The starting design is an antibody Fv that sits across a largely helical patch of its target, an alpha/beta hydrolase family protein from Actinomycetes (possibly just one domain). All structures and outcomes here come from computation, not from experiments.

Target: MAQAVEDLESIRVTLGIDEWIVLGHSWGCDLAVRYALDHPTSVSRVIGIAGHGLHKDRTWSQQYQELKGTEPELAIPWEQAVWRALQDSFLEWIHEPQLFRNLADSPVPMKIIAAGNDIRPSWPLQQLAALVPAGTFEVVPDVPHDFWSVDCTNDRSRLVGRVWVRDDLRRGRWGVSFVR

Starting design: VH: QVQLQQSDAELVKPGASVKISCKASGYTFTDYYTHWAKQKPEQGLEWIGYIYPATGKTKYNEKFKGKATLTADKSSSTAYMQLNSLTSEDSAVYFCKRSTITHWGQGTTLTVSS VL: DIQMTQSPASLSVSVGETVTITCRASENIILKLAWYQQKQGKSPQLLVYAASVLDDGVPSRFSGSGSGTQYSLKINSLQSEDFGSYYCQHYFSYPLTFGGGTRLEIK

Computed backbone of the complex, before any changes:
């Protein structure tokens, strides 16, 4: 995770961008939040969709294991070793003792969005939004966690799919998307 | 170690102006909002406004528009609050603070006396 | 503007007692509430943010709770260093506003 943050910042500097809006999905939401904490003057706002929340108690992981067979299958191939590395780096980050204070000190606006049909509970995302002074929380109804990789005919899925699908997931395996 | 060092107490006459300083150390001054608050004995705390030193953007409580002016000097990591047209109602302790909820300066007592 | 109604305005209590201070917001502030302790002649110090998260170094005898418009700070087994003034503050929207304060005194 830390290297991905510095890669993003290096890209911003190389492109000559003063500040940008960072949109992230799943682990990419968690990355976008961390990027805003580490480089607050580089980020005009975060739009985080279907992240994991930053609470140290992960009891929802048990609920996820019980329900994961009910989720739609991904249309995009992924590697388990990459997924495990992403999870391990995230779990290490959320145990940093100053994380919640850093969130409470953040000047960055963060729009935190939960997917309404996500089998993961939304309360950790609601807490994340409450920790950030300029944080807001909302739920998009009837949308699964991996809405960008599932062909959905539901009108509500159309809203979320159009926002991030239009500009690809260049790091789709990682669930990270960036919008300027 | 995060520190916000405010200027010394001021004794001024009605109608004067005063400029209170808040020097930041132990953190990147431009990464955080600097807020200001007023505390009168027995009247509690009031939020005055903020400045974001990275951009110079300000926001004021309507009650303090025209009374307070917030500025920041990035090169010295110092925020300033100017109070104009002072009256006895402006006698209070004034605090700067980092962000909306964390780290307070030690306070600057302002006494407006005829 | 969101008004914060804090109660009680003062309490006279003994060491070892349990105290609850309440704050009511005029609107739903969605957990965006902080609690401060202020000793006489000192700056306010953060105790709780996001309604229930203790700041680092705050003793576990302090706890925050609540949601919507109703929030509480609880101090279990009061210690002599806990006497002083307590303030709530919302940070849901601008202007930021504070409760009227609670002065906690030794009986």
């Amino acid at each position: 995770m830390a290297q991905a943050v510095e890669d993003l910042e290096s890209i911003r500097v190389t492109l000559g961008i003063d500040e940008w809006i960072v949109l992230g999905h799943s682990w990419g939401c968690d990355l976008a939040v961390r990027y805003a904490l580490d480089h607050p003057t580089s980020v005009s706002r975060v739009i985080g969709i279907a992240g994991h929340g930053l609470h140290k108690d992960r009891t929802w992981s048990q609920q996820y294991q019980e329900l994961k067979g009910t989720e739609p299958e991904l249309a995009i191939p992924w590697e388990q070793a990459v997924w495990r590395a992403l999870q391990d780096s995230f779990l290490e980050w959320i145990h940093e003792p100053q994380l919640f204070r850093n969130l409470a000190d953040s000047p960055v606006p963060m729009k935190i969005i939960a997917a309404g049909n996500d089998i993961r509970p939304s309360w950790p995302l609601q807490q994340l939004a409450a920790l950030v002074p300029a944080g807001t929380f909302e739920v998009v109804p009837d949308v699964p966690h991996d809405f960008w990789s599932v062909d959905c005919t539901n009108d509500r899925s159309r809203l979320v799919g159009r926002v991030w699908v239009r500009d690809d997931l260049r790091r789709g395996r990682w669930g990270v998307s960036f919008v300027r | 170690q995060v520190q916000l060092q405010q200027s010394d107490a001021e004794l001024v006459k009605p109608g004067a102006s005063v400029k209170i300083s808040c020097k930041a150390s132990g953190y990147t001054f431009t990464d955080y909002y600097t807020h200001w608050a007023k505390q009168k004995p027995e009247q509690g705390l009031e939020w005055i406004g903020y400045i974001y030193p990275a951009t110079g953007k300000t926001k004021y409580n309507e009650k303090f528009k025209g009374k307070a002016t917030l500025t920041a000097d990035k090169s010295s990591s110092t925020a300033y609050m100017q109070l104009n047209s002072l009256t006895s109602e402006d006698s209070a302790v004034y605090f700067c603070k980092r962000s909306t909820i964390t780290h307070w300066g030690q306070g600057t007592t302002l006494t407006v006396s005829s | 503007d969101i008004q914060m109604t804090q109660s009680p305005a003062s309490l006279s209590v003994s060491v070892g007692e349990t105290v609850t201070i309440t704050c009511r917001a005029s609107e739903n502030i969605i957990l965006k509430l902080a609690w401060y302790q202020q000793k006489q002649g000192k700056s306010p110090q953060l105790l709780v943010y996001a309604a229930s998260v203790l700041d680092d170094g705050v003793p576990s005898r302090f706890s925050g709770s609540g949601s919507g418009t109703q929030y509480s700070l609880k101090i279990n087994s009061l210690q002599s260093e806990d006497f002083g003034s307590y303030y709530c503050q919302h940070y849901f929207s601008y202007p930021l506003t504070f409760g009227g304060g609670t002065r906690l005194e030794i009986k």

Numbering runs sequentially along each chain. Heavy R98, S99 and T102, in CDR-H3, form a salt bridge and hydrogen bonds with target D105, while heavy Y33 and Y52 rest against target P107. Light Y49 lies over target F100, A104 and L131, and light K32 hydrogen-bonds to the backbone of target A129, V132, P133 and G135.

## Mutant 1: heavy 102, light 31

Heavy T102→I with light L31→I is predicted to bind more weakly than the start. In CDR-H3, isoleucine touches target R101 and D105 but lacks the hydroxyl that bonded to D105, a plausible cause. Light 31 still meets target A130, while heavy Y52 loses contact with target P107.

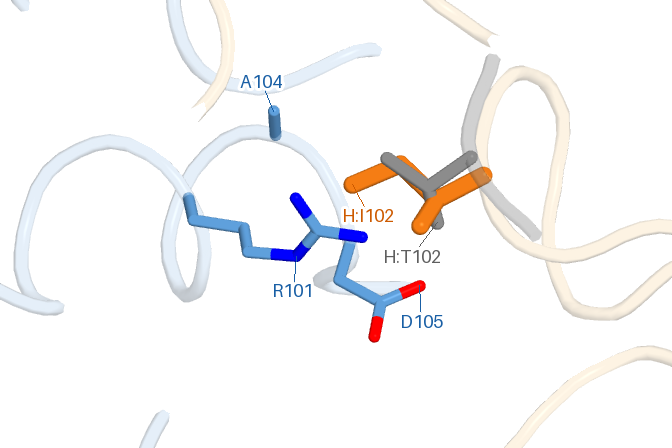
Heavy T102→I beside target R101, A104 and D105, with the old side chain gray, the new one orange and target residues blue. Only one of the repeated predictions is pictured each time, with dashes for its possible hydrogen bonds; the text counts only contacts that most of the models share.

## Mutant 2: heavy 101, light 49 and 53

Heavy I101→F, light Y49→R and light V53→G bring a large predicted loss. The original side chains cover target F100, A104 and L131. Adding bulk and charge there while removing the valine probably spoils this nonpolar fit, though the mutant cannot be placed reliably.

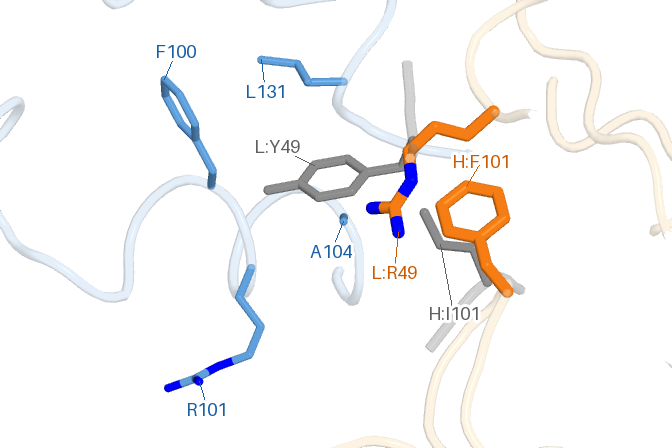
Light Y49→R and heavy I101→F with target F100, R101, A104 and L131.

## Mutant 3: heavy 100, light 31

Heavy T100→I plus light L31→F is predicted to destabilize the complex severely. The threonine only grazes target A104 and P133, and the leucine rests on target A130. Either larger replacement might crowd the interface, but no dependable binding geometry emerges to show it.

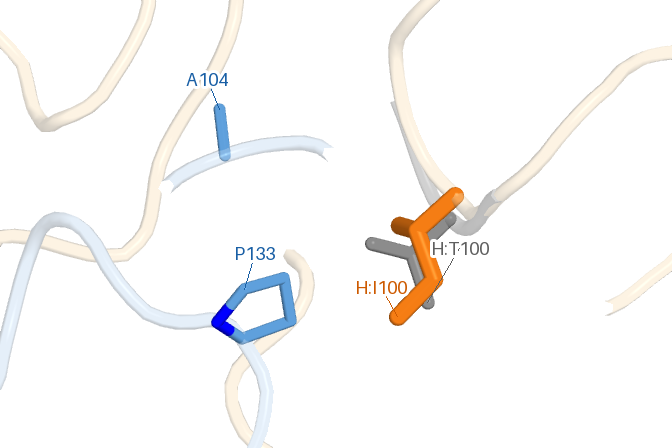
Heavy T100→I near target A104 and P133.

## Mutant 4: heavy 32, light 91

With heavy Y32→S and light Y91→F, predicted binding is greatly reduced. In the start, these tyrosines lean on target D105 and P133, respectively. One swap removes a ring and the other a hydroxyl; with the mutant's position uncertain, their effects cannot be separated.

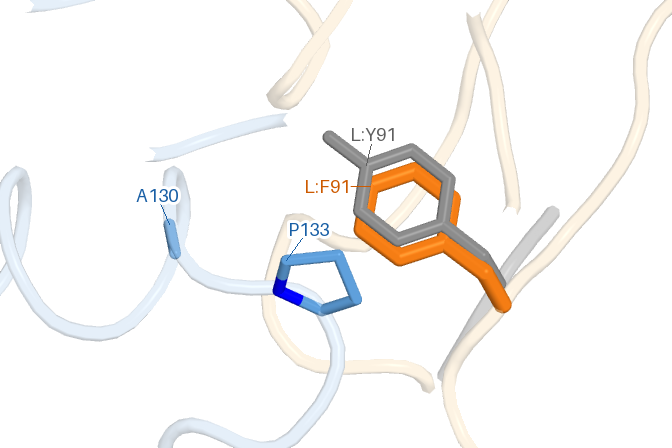
Light Y91→F near target A130 and P133.

## Mutant 5: heavy 31, light 30

Heavy D31→N with light I30→F gives a predicted gain and becomes the current lead. In CDR-H1, asparagine keeps the contact with target P40 while shedding a charge, which may suit that nonpolar ring. In CDR-L1, isoleucine skims target Q126 and A130, and phenylalanine only A130. These contacts do little to explain the gain.

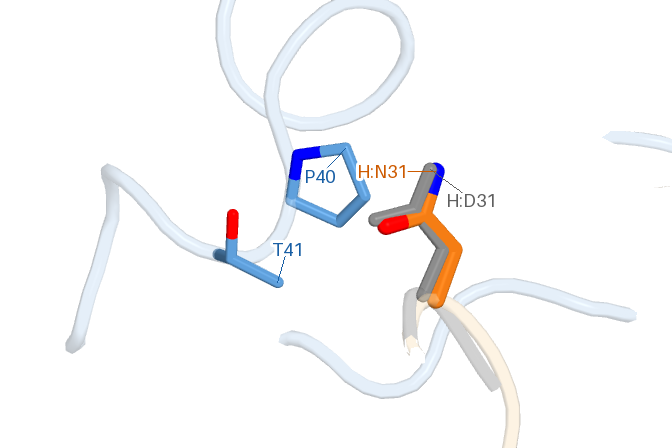
Heavy D31→N beside target P40 and T41.

## Mutant 6: heavy 52, light 49 and 55

Heavy Y52→F, light Y49→F and light D55→Q are predicted to bind far more weakly than the current lead. Both rings keep their nonpolar contacts, but target R101 loses its backbone hydrogen bond from light Y49, the salt bridge it makes with light D55 in the lead, and its contact with heavy T102. Stripping this arginine of partners is the likely cost.

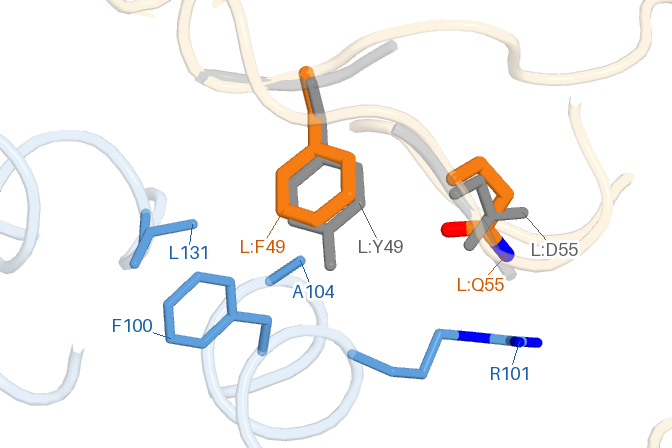
Light Y49→F and D55→Q with target F100, R101, A104 and L131.

## Mutant 7: heavy 30 and 99, light 31

Combining heavy T30→Q, heavy S99→Y and light L31→Y produces a steep predicted loss. In the lead, heavy T30 brushes target T41, heavy S99 hydrogen-bonds to both the side chain and backbone of target D105, and light L31 meets target Q126 and A130. The mutant has no trustworthy placement, but tyrosine may be too large for the serine's niche.

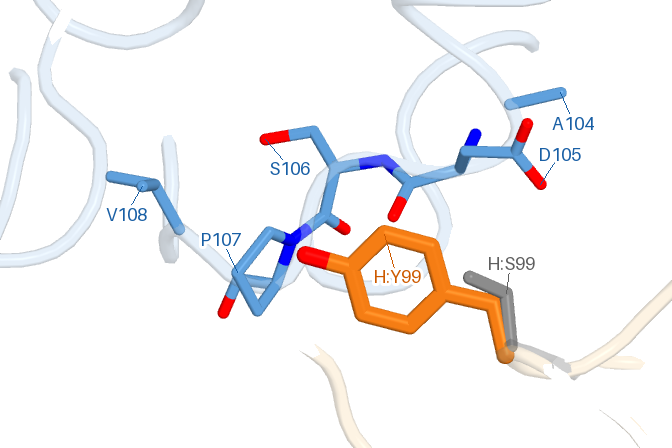
Heavy S99→Y, laid onto the earlier design's pose, with target A104 through V108.

## Mutant 8: light 31 and 50

Light L31→Y and A50→K are predicted to destabilize the complex sharply. The small alanine in CDR-L2 fits against target A130 and L131, a poor setting for a long, charged lysine. The docking is unresolved, and the tyrosine could also contribute: every mutant so far with a ring at light 31 fares much worse, though always alongside other swaps.

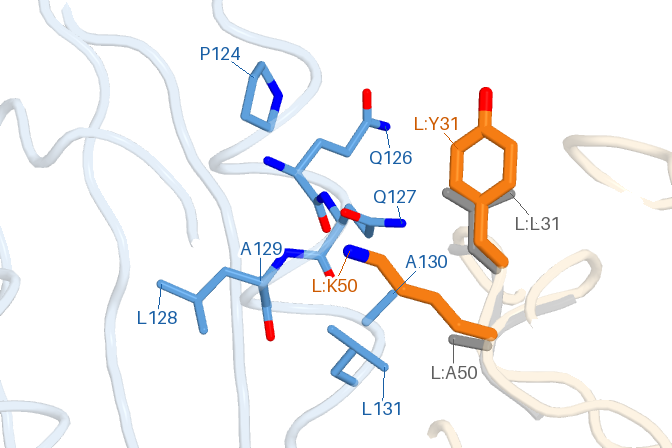
Light A50→K and L31→Y, laid onto the earlier design's pose, with target P124 and Q126 through L131.

## Mutant 9: heavy 33 and 34, light 92

Predicted binding is improved by heavy Y33→L, heavy T34→I and light F92→G, and this mutant becomes the current lead. Leucine takes over the tyrosine's contact with target P107, so an aliphatic side chain appears sufficient there. The other two positions make no lasting target contact before or after, leaving the source of the gain unclear.

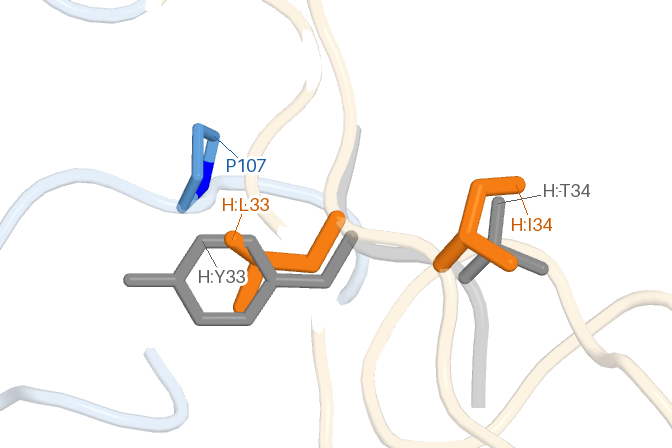
Heavy Y33→L and T34→I with target P107.

## Mutant 10: heavy 32 and 99

Heavy Y32→L together with heavy S99→D is predicted to bind much more weakly. Both positions still touch target D105. However, the serine's hydrogen bond to its side chain is gone, and the aspartate, although bonded to the backbone, puts one negative charge beside another. Repulsion is a reasonable explanation, and losing the ring may add to it.

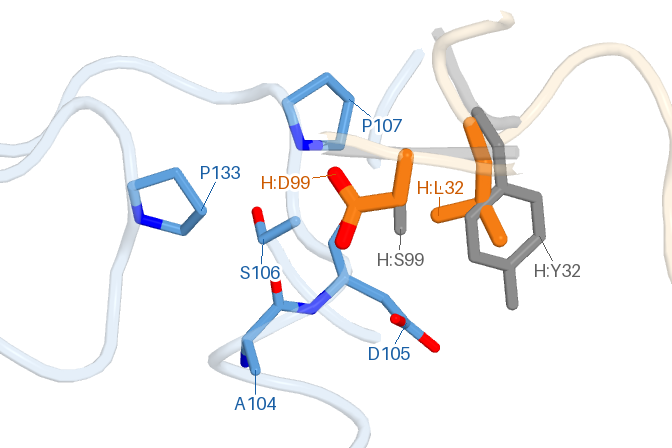
Heavy S99→D and Y32→L with target A104 through P107 and P133.

## Mutant 11: heavy 30, light 96

Heavy T30→I and light L96→H leave predicted binding essentially unchanged, so the current lead stays. Isoleucine makes fuller contact with target T41, and light K32 gains a hydrogen bond to the backbone of target A129. Light 96, in CDR-L3, has no steady target contact in either form. Extra contacts evidently need not yield a predicted gain.

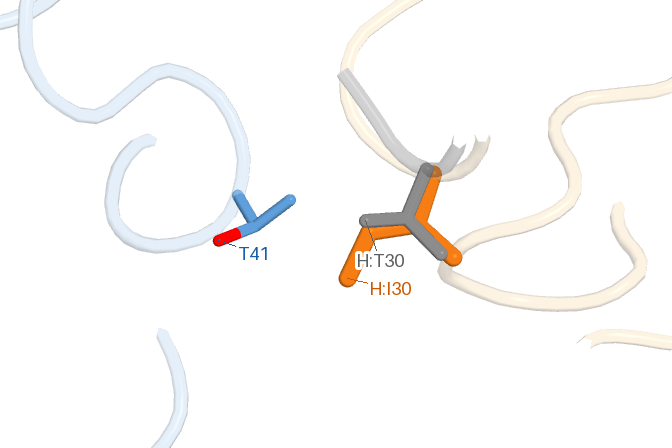
Heavy T30→I beside target T41.

## Mutant 12: heavy 101, light 49

A predicted loss follows heavy I101→L and light Y49→Q. Leucine preserves the contact with target A104. Glutamine still touches target L131 and bonds to the backbone of target F100, but gives up the tyrosine's broad coverage and its bond to target R101, probably a poor trade. Light Y91 gains a hydrogen bond to the backbone of target A130, while light L31 loses contact with that residue.

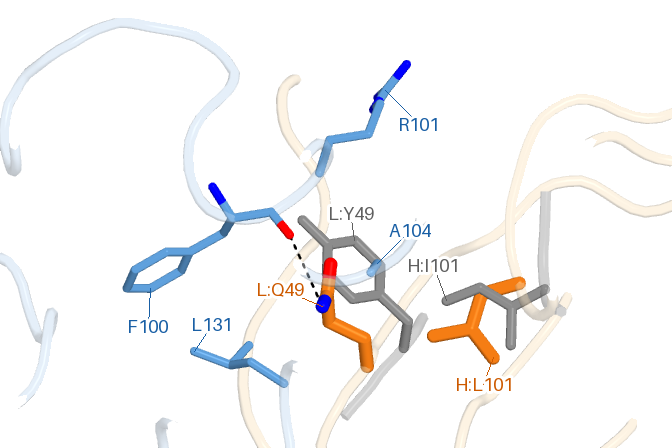
Light Y49→Q and heavy I101→L with target F100, R101, A104 and L131.

## Mutant 13: heavy 31, light 30 and 31

Heavy N31→T, light F30→G and light L31→K reduce predicted binding. Threonine still meets target P40, and light 30 remains marginal. Lysine only grazes target A130, where leucine sat snugly, so lost nonpolar contact may be responsible, despite a new contact between light K32 and target P133.

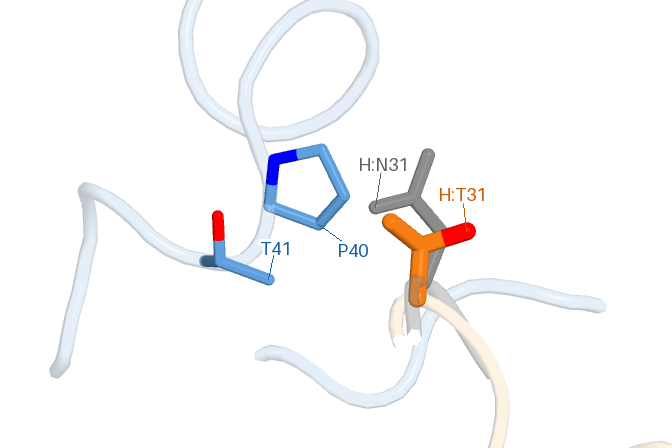
Heavy N31→T beside target P40 and T41.

## Mutant 14: heavy 34 and 101

Heavy I34→T with heavy I101→T leaves predicted binding about level, and neither swap is kept. Position 34 returns to its original residue, still without steady target contact. At heavy 101, the smaller threonine scarcely reaches target A104. Unless the swaps offset each other, neither isoleucine seems essential.

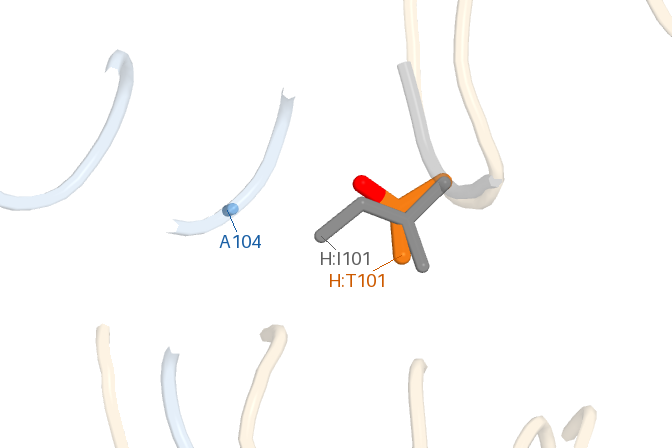
Heavy I101→T near target A104.

## What the target wants

The best design is mutant 9, carrying heavy D31→N, Y33→L and T34→I with light I30→F and F92→G. It is predicted to bind far more tightly than the start, with moderate confidence in the modelled interface.

Final design: VH: QVQLQQSDAELVKPGASVKISCKASGYTFTNYLIHWAKQKPEQGLEWIGYIYPATGKTKYNEKFKGKATLTADKSSSTAYMQLNSLTSEDSAVYFCKRSTITHWGQGTTLTVSS VL: DIQMTQSPASLSVSVGETVTITCRASENIFLKLAWYQQKQGKSPQLLVYAASVLDDGVPSRFSGSGSGTQYSLKINSLQSEDFGSYYCQHYGSYPLTFGGGTRLEIK

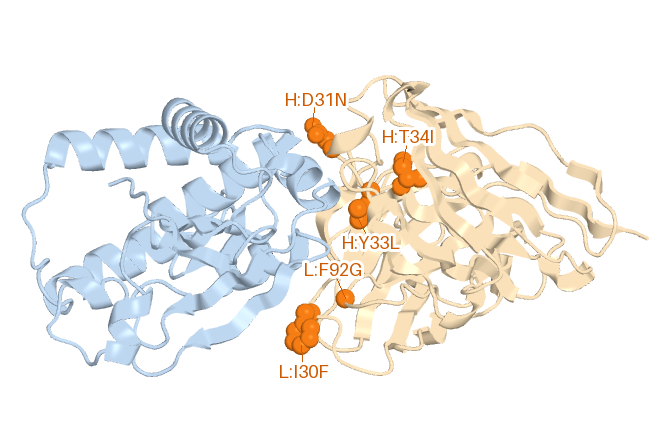
The whole final complex, with the target pale blue, the binder pale orange and side chains that differ from the start as orange spheres.

Every mutant combines swaps, so individual preferences are inferences. Around target D105, the predictions favor a positive charge at heavy 98, small hydroxyl side chains at heavy 99 and 102, and tyrosine at heavy 32. Target R101 is best served by an acid at light 55 and by tyrosine at light 49, which bonds to its backbone while covering the neighboring nonpolar patch.

Elsewhere, the favored designs keep leucine at light 31 against target A130, alanine at light 50 against target L131, and leucine at heavy 33 with tyrosine at heavy 52 against target P107. Light K32, never varied, bonds to exposed target backbone. The predictions argue against negative charge beside target D105, removing the polar partners of target R101, and bulky or charged replacements facing target A130 and L131.